# Tuning a nanobody against an S1-like domain

The target is an S1-like domain-containing protein from the PVC group of bacteria.

Target sequence: MCKKEIIRLDAKVEGVISESVFRAVLANGHKLVAFAGRENKERACPIRLGDTIQVRMSPYDMSMGQIVWDSEIEANT

Starting nanobody: QVQLVESGGGLVQAGDSLRLACAASGITYKDYVWGWFRQAPGKEREYIARILNTVDRPYYADSVKGRYTISRDNAKNTAYLQMNSLKPEDTANYYCAAIAIEDYDPYGYDYAYWGQGTQVTVSS

In silico complex, binder last:
């Protein structure tokens, strides 16, 4: 594979499962489980019902997404 | 530390059902992901199903969708794979796997802990 496909989408938080795991929904109504990775566990603490988050997802499994933040995007630049 | 033991494999005939279990010990994570994989002779390992311990939102590969059901019993630290309408093509060594959700990669099939496998053989 010459290139890795990464899907990044905005999702609205529909429920809090734990400090780092959430139910979320995409704009088109698709529901998913959003989770914070180890490096971002503390950054997920203020996430609440109704918040908008950005998730990275695989096109082959759209049922889960890893939460990402703008600072991670800028750090990669 | 974390140990996973699969059970429930065996020899069955096409059209039969079989239920695999994966018993875990030593899991200390609050949120984790169960995975089931299989490997047929001469083939690469195939990721077939996944479920979280906290949310009943399973994933299935197209090859098993509609025939297999993944579930878990958190009180017993056990994941299950119900396999219905079995075909000779389902013959494989079946592995369970687990990983803390914070180490889970949505693109990855690299789980942290693996069982030894249980053989399922489906005869025509």
């Amino acid at each position: 594979m010459c290139k890795k496909e990464i899907i990044r989408l905005d999702a609205k938080v529909e429920g809090v499962i734990s400090e780092s795991v959430f139910r979320a929904v995409l704009a088109n109504g698709h529901k998913l489980v959003a989770f914070a990775g180890r490096e971002n566990k503390e950054r997920a603490c203020p996430i609440r019902l109704g918040d908008t988050i950005q998730v990275r997802m695989s096109p082959y499994d759209m049922s889960m997404g890893q939460i990402v933040w703008d600072s991670e995007i800028e750090a990669n630049t | 530390q974390v140990q996973l033991v699969e059970s429930g494999g065996g020899l069955v005939q096409a059209g039969d059902s079989l239920r695999l279990a994966c018993a875990a010990s030593g899991i200390t994570y609050k949120d984790y992901v169960w995975g089931w994989f299989r490997q047929a002779p001469g083939k690469e390992r195939e990721y077939i199903a996944r479920i979280l311990n906290t949310v009943d939102r399973p994933y299935y590969a197209d090859s098993v969708k509609g025939r297999y059901t993944i579930s878990r019993d958190n009180a017993k630290n056990t994941a299950y794979l119900q396999m219905n309408s079995l075909k000779p093509e389902d013959t494989a060594n079946y592995y369970c796997a687990a990983i803390a959700i914070e180490d889970y990669d949505p693109y990855g099939y690299d789980y942290a802990y693996w069982g030894q496998g249980t053989q399922v053989t489906v005869s025509s």

Numbering is sequential along each chain, with no antibody scheme. The target's site spans strands carrying V21, F35 and M64, and loops carrying R38 and D61.

All structures and binding effects here are computed, and only experiments could confirm them. Each step mutates the parent, the best nanobody so far, and is compared with it.

## Step 1: D31->E, R57->E, Y59->W

With D31->E, R57->E and Y59->W, the modelled interface is essentially unchanged, and the parent stays. In CDR1, E31 keeps aspartate's hydrogen bond to target S18. In CDR2, E57 trades packing on target K31 for a salt bridge to R23, and W59 rests on target D61, for no net benefit.

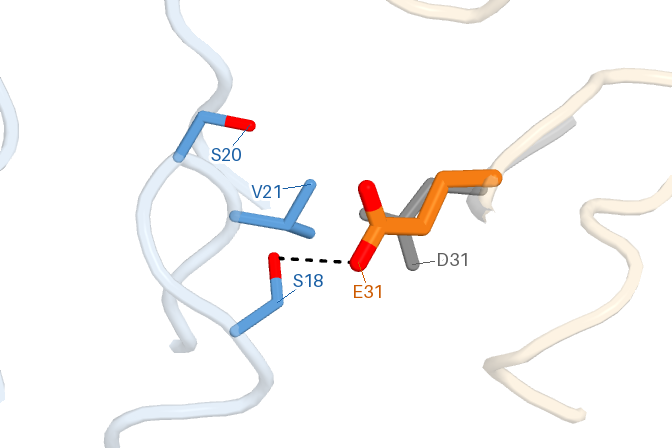
D31->E near target S18 and V21, with the old side chain gray, the new one orange and target residues blue. In every panel, a dashed line is a polar contact in that particular model; the text counts only contacts that most of the models share.

## Step 2: Y59->H, D105->R, Y111->F

The modelled interface improves with Y59->H, D105->R and Y111->F, giving a new parent. Where tyrosine only grazed the target, H59 hydrogen-bonds to the backbone of its Y60 and packs on its D61. That may explain the gain, though CDR3 also changes: R105 brushes target Q66, P106 reaches target M57, and F111 stays out of contact.

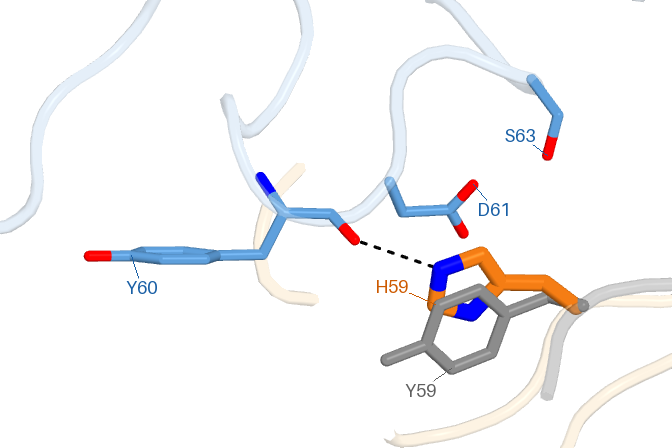
Y59->H beside target Y60, D61 and S63.

## Step 3: L52->Y, I101->F

L52->Y and I101->F make the modelled interface deteriorate sharply, leaving no reliable pose, and are discarded. L52 lay against target V33 and M64, and I101 against V21, F35 and M64. One or both aromatic rings may be too bulky for this hydrophobic patch.

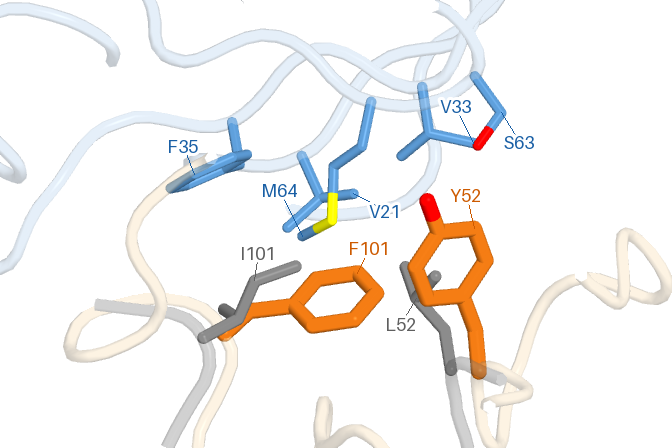
I101->F and L52->Y near target V21, V33, F35 and M64.

## Step 4: D31->Y, N53->S, Y107->D

Under D31->Y, N53->S and Y107->D, the modelled interface deteriorates greatly, so the parent stands. Y31 packs on target I17 and S18 but loses the hydrogen bond. D107 gives up tyrosine's broad contact with target K4 to I6 and S58 to Y60, keeping I6 and pairing with R56. Position 53 makes no steady contact either way.

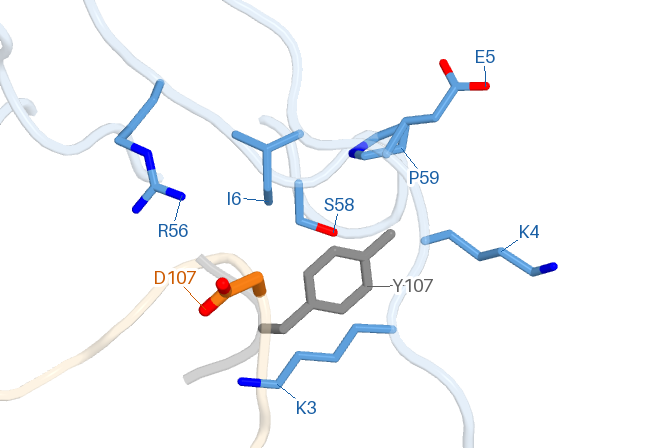
Y107->D among target K4, I6 and R56.

## Step 5: V33->I, R57->N

V33->I and R57->N improve the modelled interface and are carried forward. Valine hardly reached target M64, whereas the longer I33 packs against it, plausibly filling a gap. N57 loses arginine's hydrogen bond to the backbone of target K31 and only skims the surface. Either mutation could be responsible.

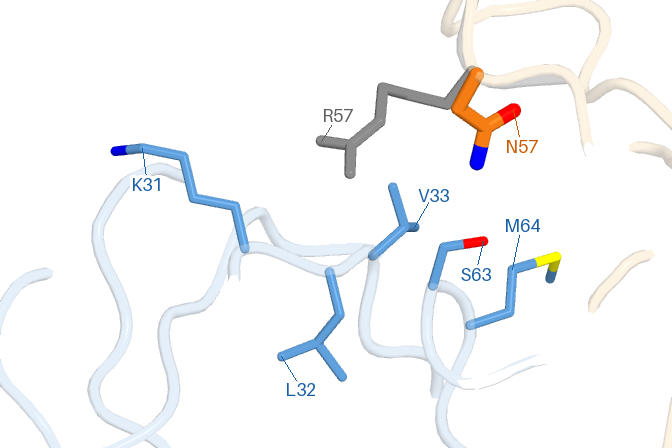
R57->N near target K31, V33 and S63.

## Step 6: R50->E, I101->R

After R50->E and I101->R, the modelled interface deteriorates so far that no dependable pose emerges, and both are dropped. R50 formed a salt bridge with target D61, which glutamate would be expected to repel. R101 would bring charge to the hydrophobic patch that isoleucine covered.

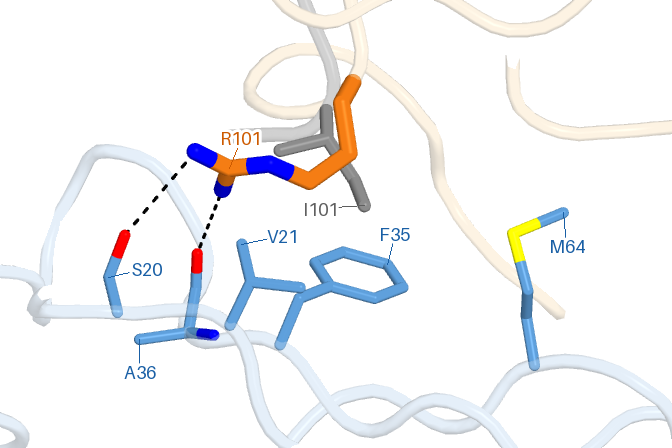
I101->R by target V21, F35 and M64.

## Step 7: I101->V, Y107->A

I101->V with Y107->A leaves the modelled interface about level, and the parent is kept. V101 holds target F35 but loses V21 and M64, while A107 retains only traces of tyrosine's contacts. So much lost packing suggests a penalty, and the contacts don't explain its absence.

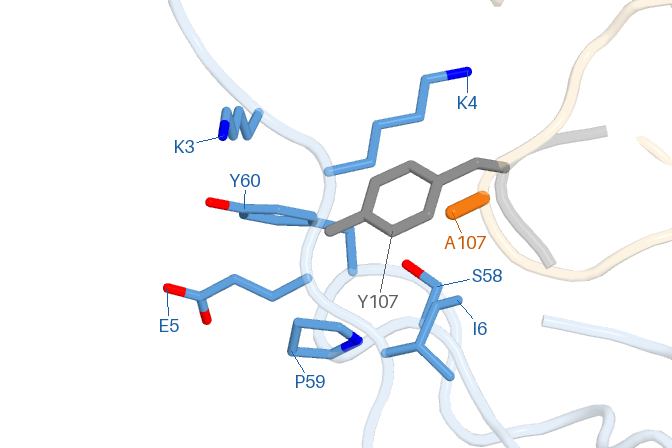
Y107->A near target K4, I6 and S58.

## Step 8: H59->Y, Y107->D

The modelled interface deteriorates with H59->Y and Y107->D, and neither is kept. Restoring Y59 removes the hydrogen bond to the backbone of target Y60. D107 again swaps broad packing for a salt bridge to target R56. Since the previous step tolerated alanine here, losing the ring alone seems an unlikely cause.

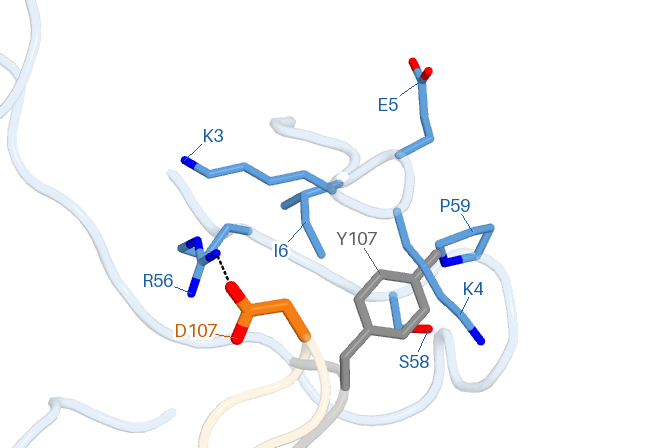
Y107->D with target I6, R56 and S58.

## Step 9: A100->D, I101->L

A100->D and I101->L cause the modelled interface to deteriorate, so the parent remains. D100 turns a glancing contact with target R38 into a salt bridge. However, L101 keeps only F35 of the target's hydrophobic patch, and the nanobody's D31 loses its hold on target S18 and V21. Valine shed the same patch contacts without a net penalty, so the cost may lie elsewhere.

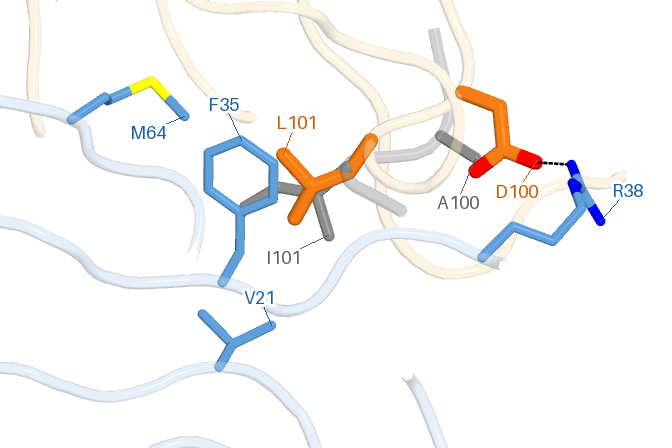
I101->L and A100->D near target V21, F35, R38 and M64.

## Step 10: D31->L, P106->E

With D31->L and P106->E, the modelled interface deteriorates, and the pair is set aside. L31 packs on target I17 and V21 but cannot hydrogen-bond to S18 through its side chain. E106 keeps most of proline's contacts and forms a salt bridge with target R56, yet its neighbor Y107 loses some packing. Proline's rigidity may help shape CDR3.

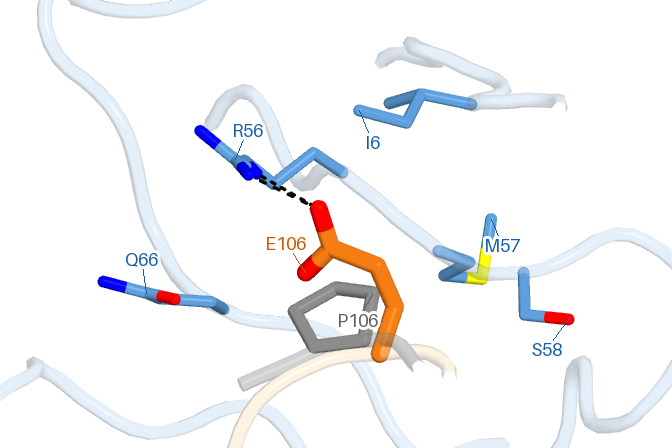
P106->E against target I6, R56, M57 and S58.

## Step 11: L52->I, D103->K, Y104->S

L52->I, D103->K and Y104->S bring a steep deterioration in the modelled interface and go no further. I52 keeps target M64 and adds V33, so the likelier costs lie in CDR3. K103 replaces a salt bridge to target R38 with a nearby like charge, and little S104 loses tyrosine's packing on target F35 and M64.

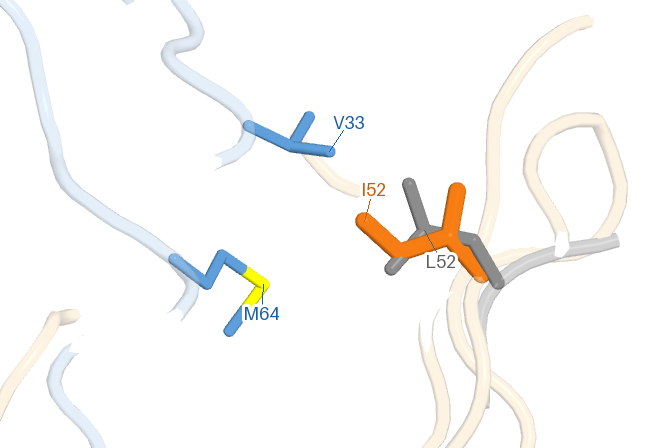
L52->I beside target V33 and M64.

## Step 12: I33->R, Y107->R

The modelled interface deteriorates severely under I33->R and Y107->R, with no credible pose, so the parent holds. R33 would put a long, charged side chain where isoleucine met target M64. R107 would sit near the target's positive K4 and R56. Either could be disruptive.

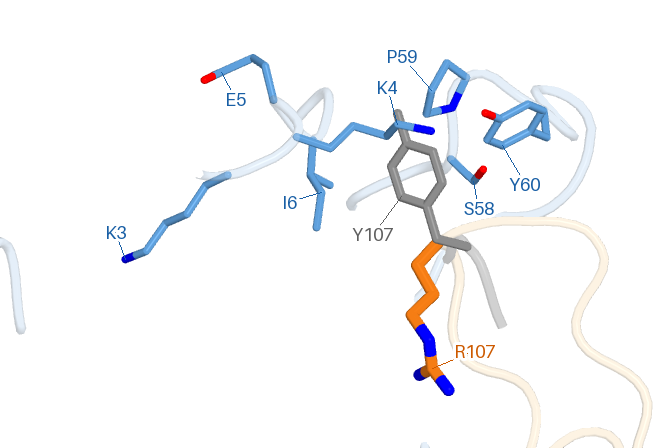
Y107->R near target K4, E5 and I6.

## Step 13: E102->V, P106->G

Combining E102->V and P106->G makes the modelled interface deteriorate heavily, and both are discarded. V102 preserves the backbone hydrogen bond to target R38 but forfeits glutamate's salt bridges to R38 and K41. G106 loses proline's packing and may loosen the loop, as Y107 also slips from target E5 and I6.

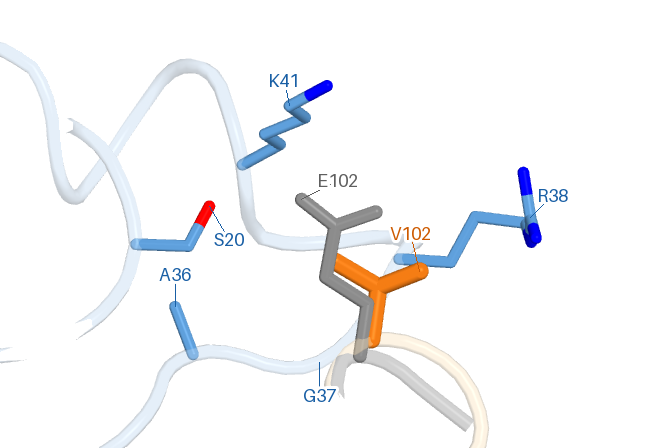
E102->V facing target R38 and K41.

## Step 14: R50->K, Y107->A

R50->K and Y107->A improve the modelled interface, and this becomes the parent. K50 keeps the salt bridge to target D61 and the hydrogen bond to S63, while losing arginine's packing on M64. Of tyrosine's partners, A107 retains just target K4. The contacts don't account for the gain, but tyrosine's large footprint appears dispensable.

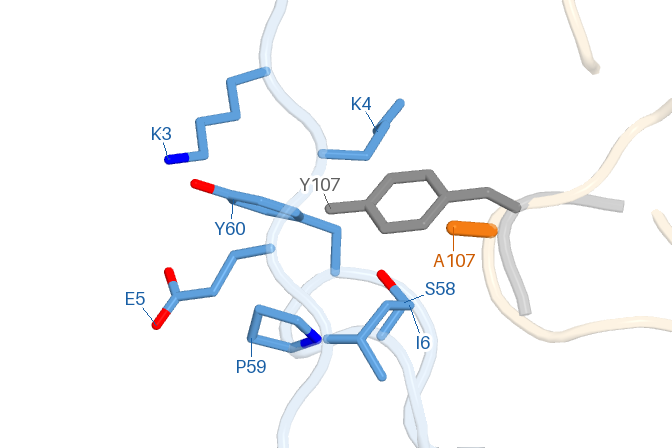
Y107->A alongside target K4, I6 and S58.

## Step 15: L52->V, P106->G

Following L52->V and P106->G, the modelled interface deteriorates, and the parent is retained. V52 packs on target M64, where this parent's leucine only brushed V21 and V33. G106 abandons proline's contacts with target R56, M57 and Q66, making it the likelier cause.

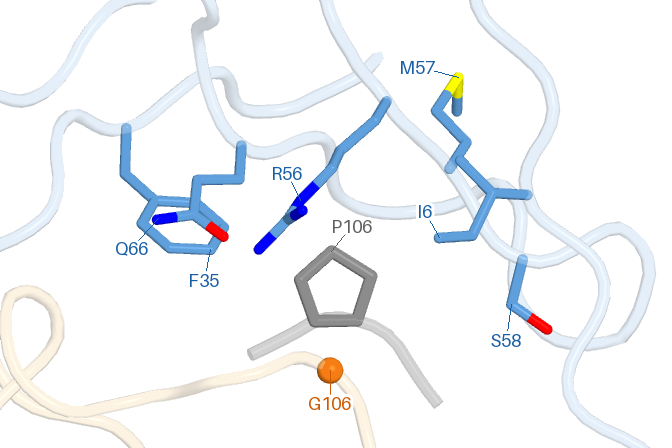
P106->G near target R56, M57 and Q66.

## Step 16: K50->Q, P106->F

K50->Q and P106->F send the modelled interface into marked deterioration and are not adopted. Neutral Q50 reduces the salt bridge with target D61 to a hydrogen bond and loses S63. F106 packs on target I6, S58 and M64 in place of proline's partners. Lost charge, altered loop shape or both may be responsible.

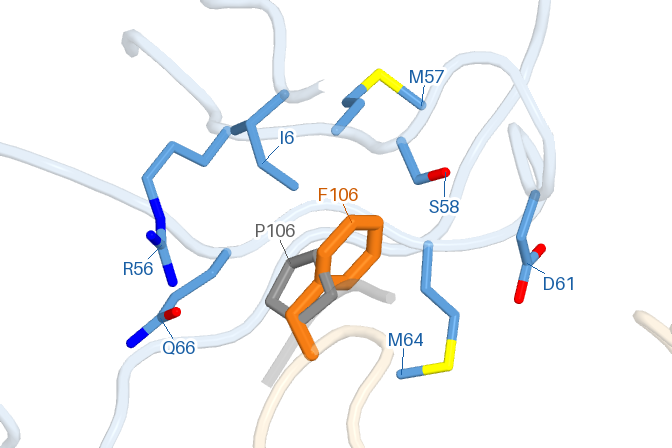
P106->F among target I6, S58 and M64.

## The final design

The best design comes from step 14 and carries V33->I, R50->K, R57->N, Y59->H, D105->R, Y107->A and Y111->F. Its interface is confidently modelled and greatly improved over the start, with R105 now forming a salt bridge to target E39.

Final sequence: QVQLVESGGGLVQAGDSLRLACAASGITYKDYIWGWFRQAPGKEREYIAKILNTVDNPHYADSVKGRYTISRDNAKNTAYLQMNSLKPEDTANYYCAAIAIEDYRPAGYDFAYWGQGTQVTVSS

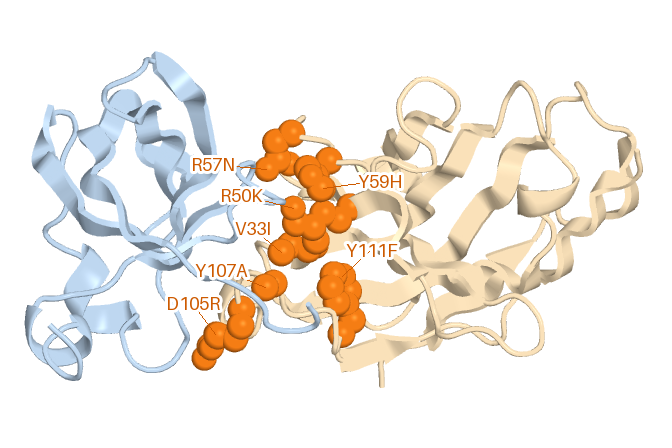
The final complex, target pale blue and nanobody pale orange, with side chains that differ from the start as orange spheres.

## What this target wants

Because mutations came in groups, these preferences are inferences. The predictions favor a hydrophobic center, with the nanobody's I33, I101 and Y104 covering the target's V21, F35 and M64. Modest aliphatic side chains suit positions 33 and 101.

Around that center, they favor complementary charges: acidic E102 and D103 by target R38 and K41, and a basic residue at 50 facing target D61. They also favor an acid at 31 to hydrogen-bond with target S18, histidine at 59 for the backbone of target Y60, and proline at 106. Alanine is enough at 107.

The predictions disfavor designs with aromatics at both 52 and 101, arginine in the hydrophobic center, a charge at 107, or the native charge pairs broken. Extra salt bridges at 100, 106 or 107 did not rescue the designs that carried them.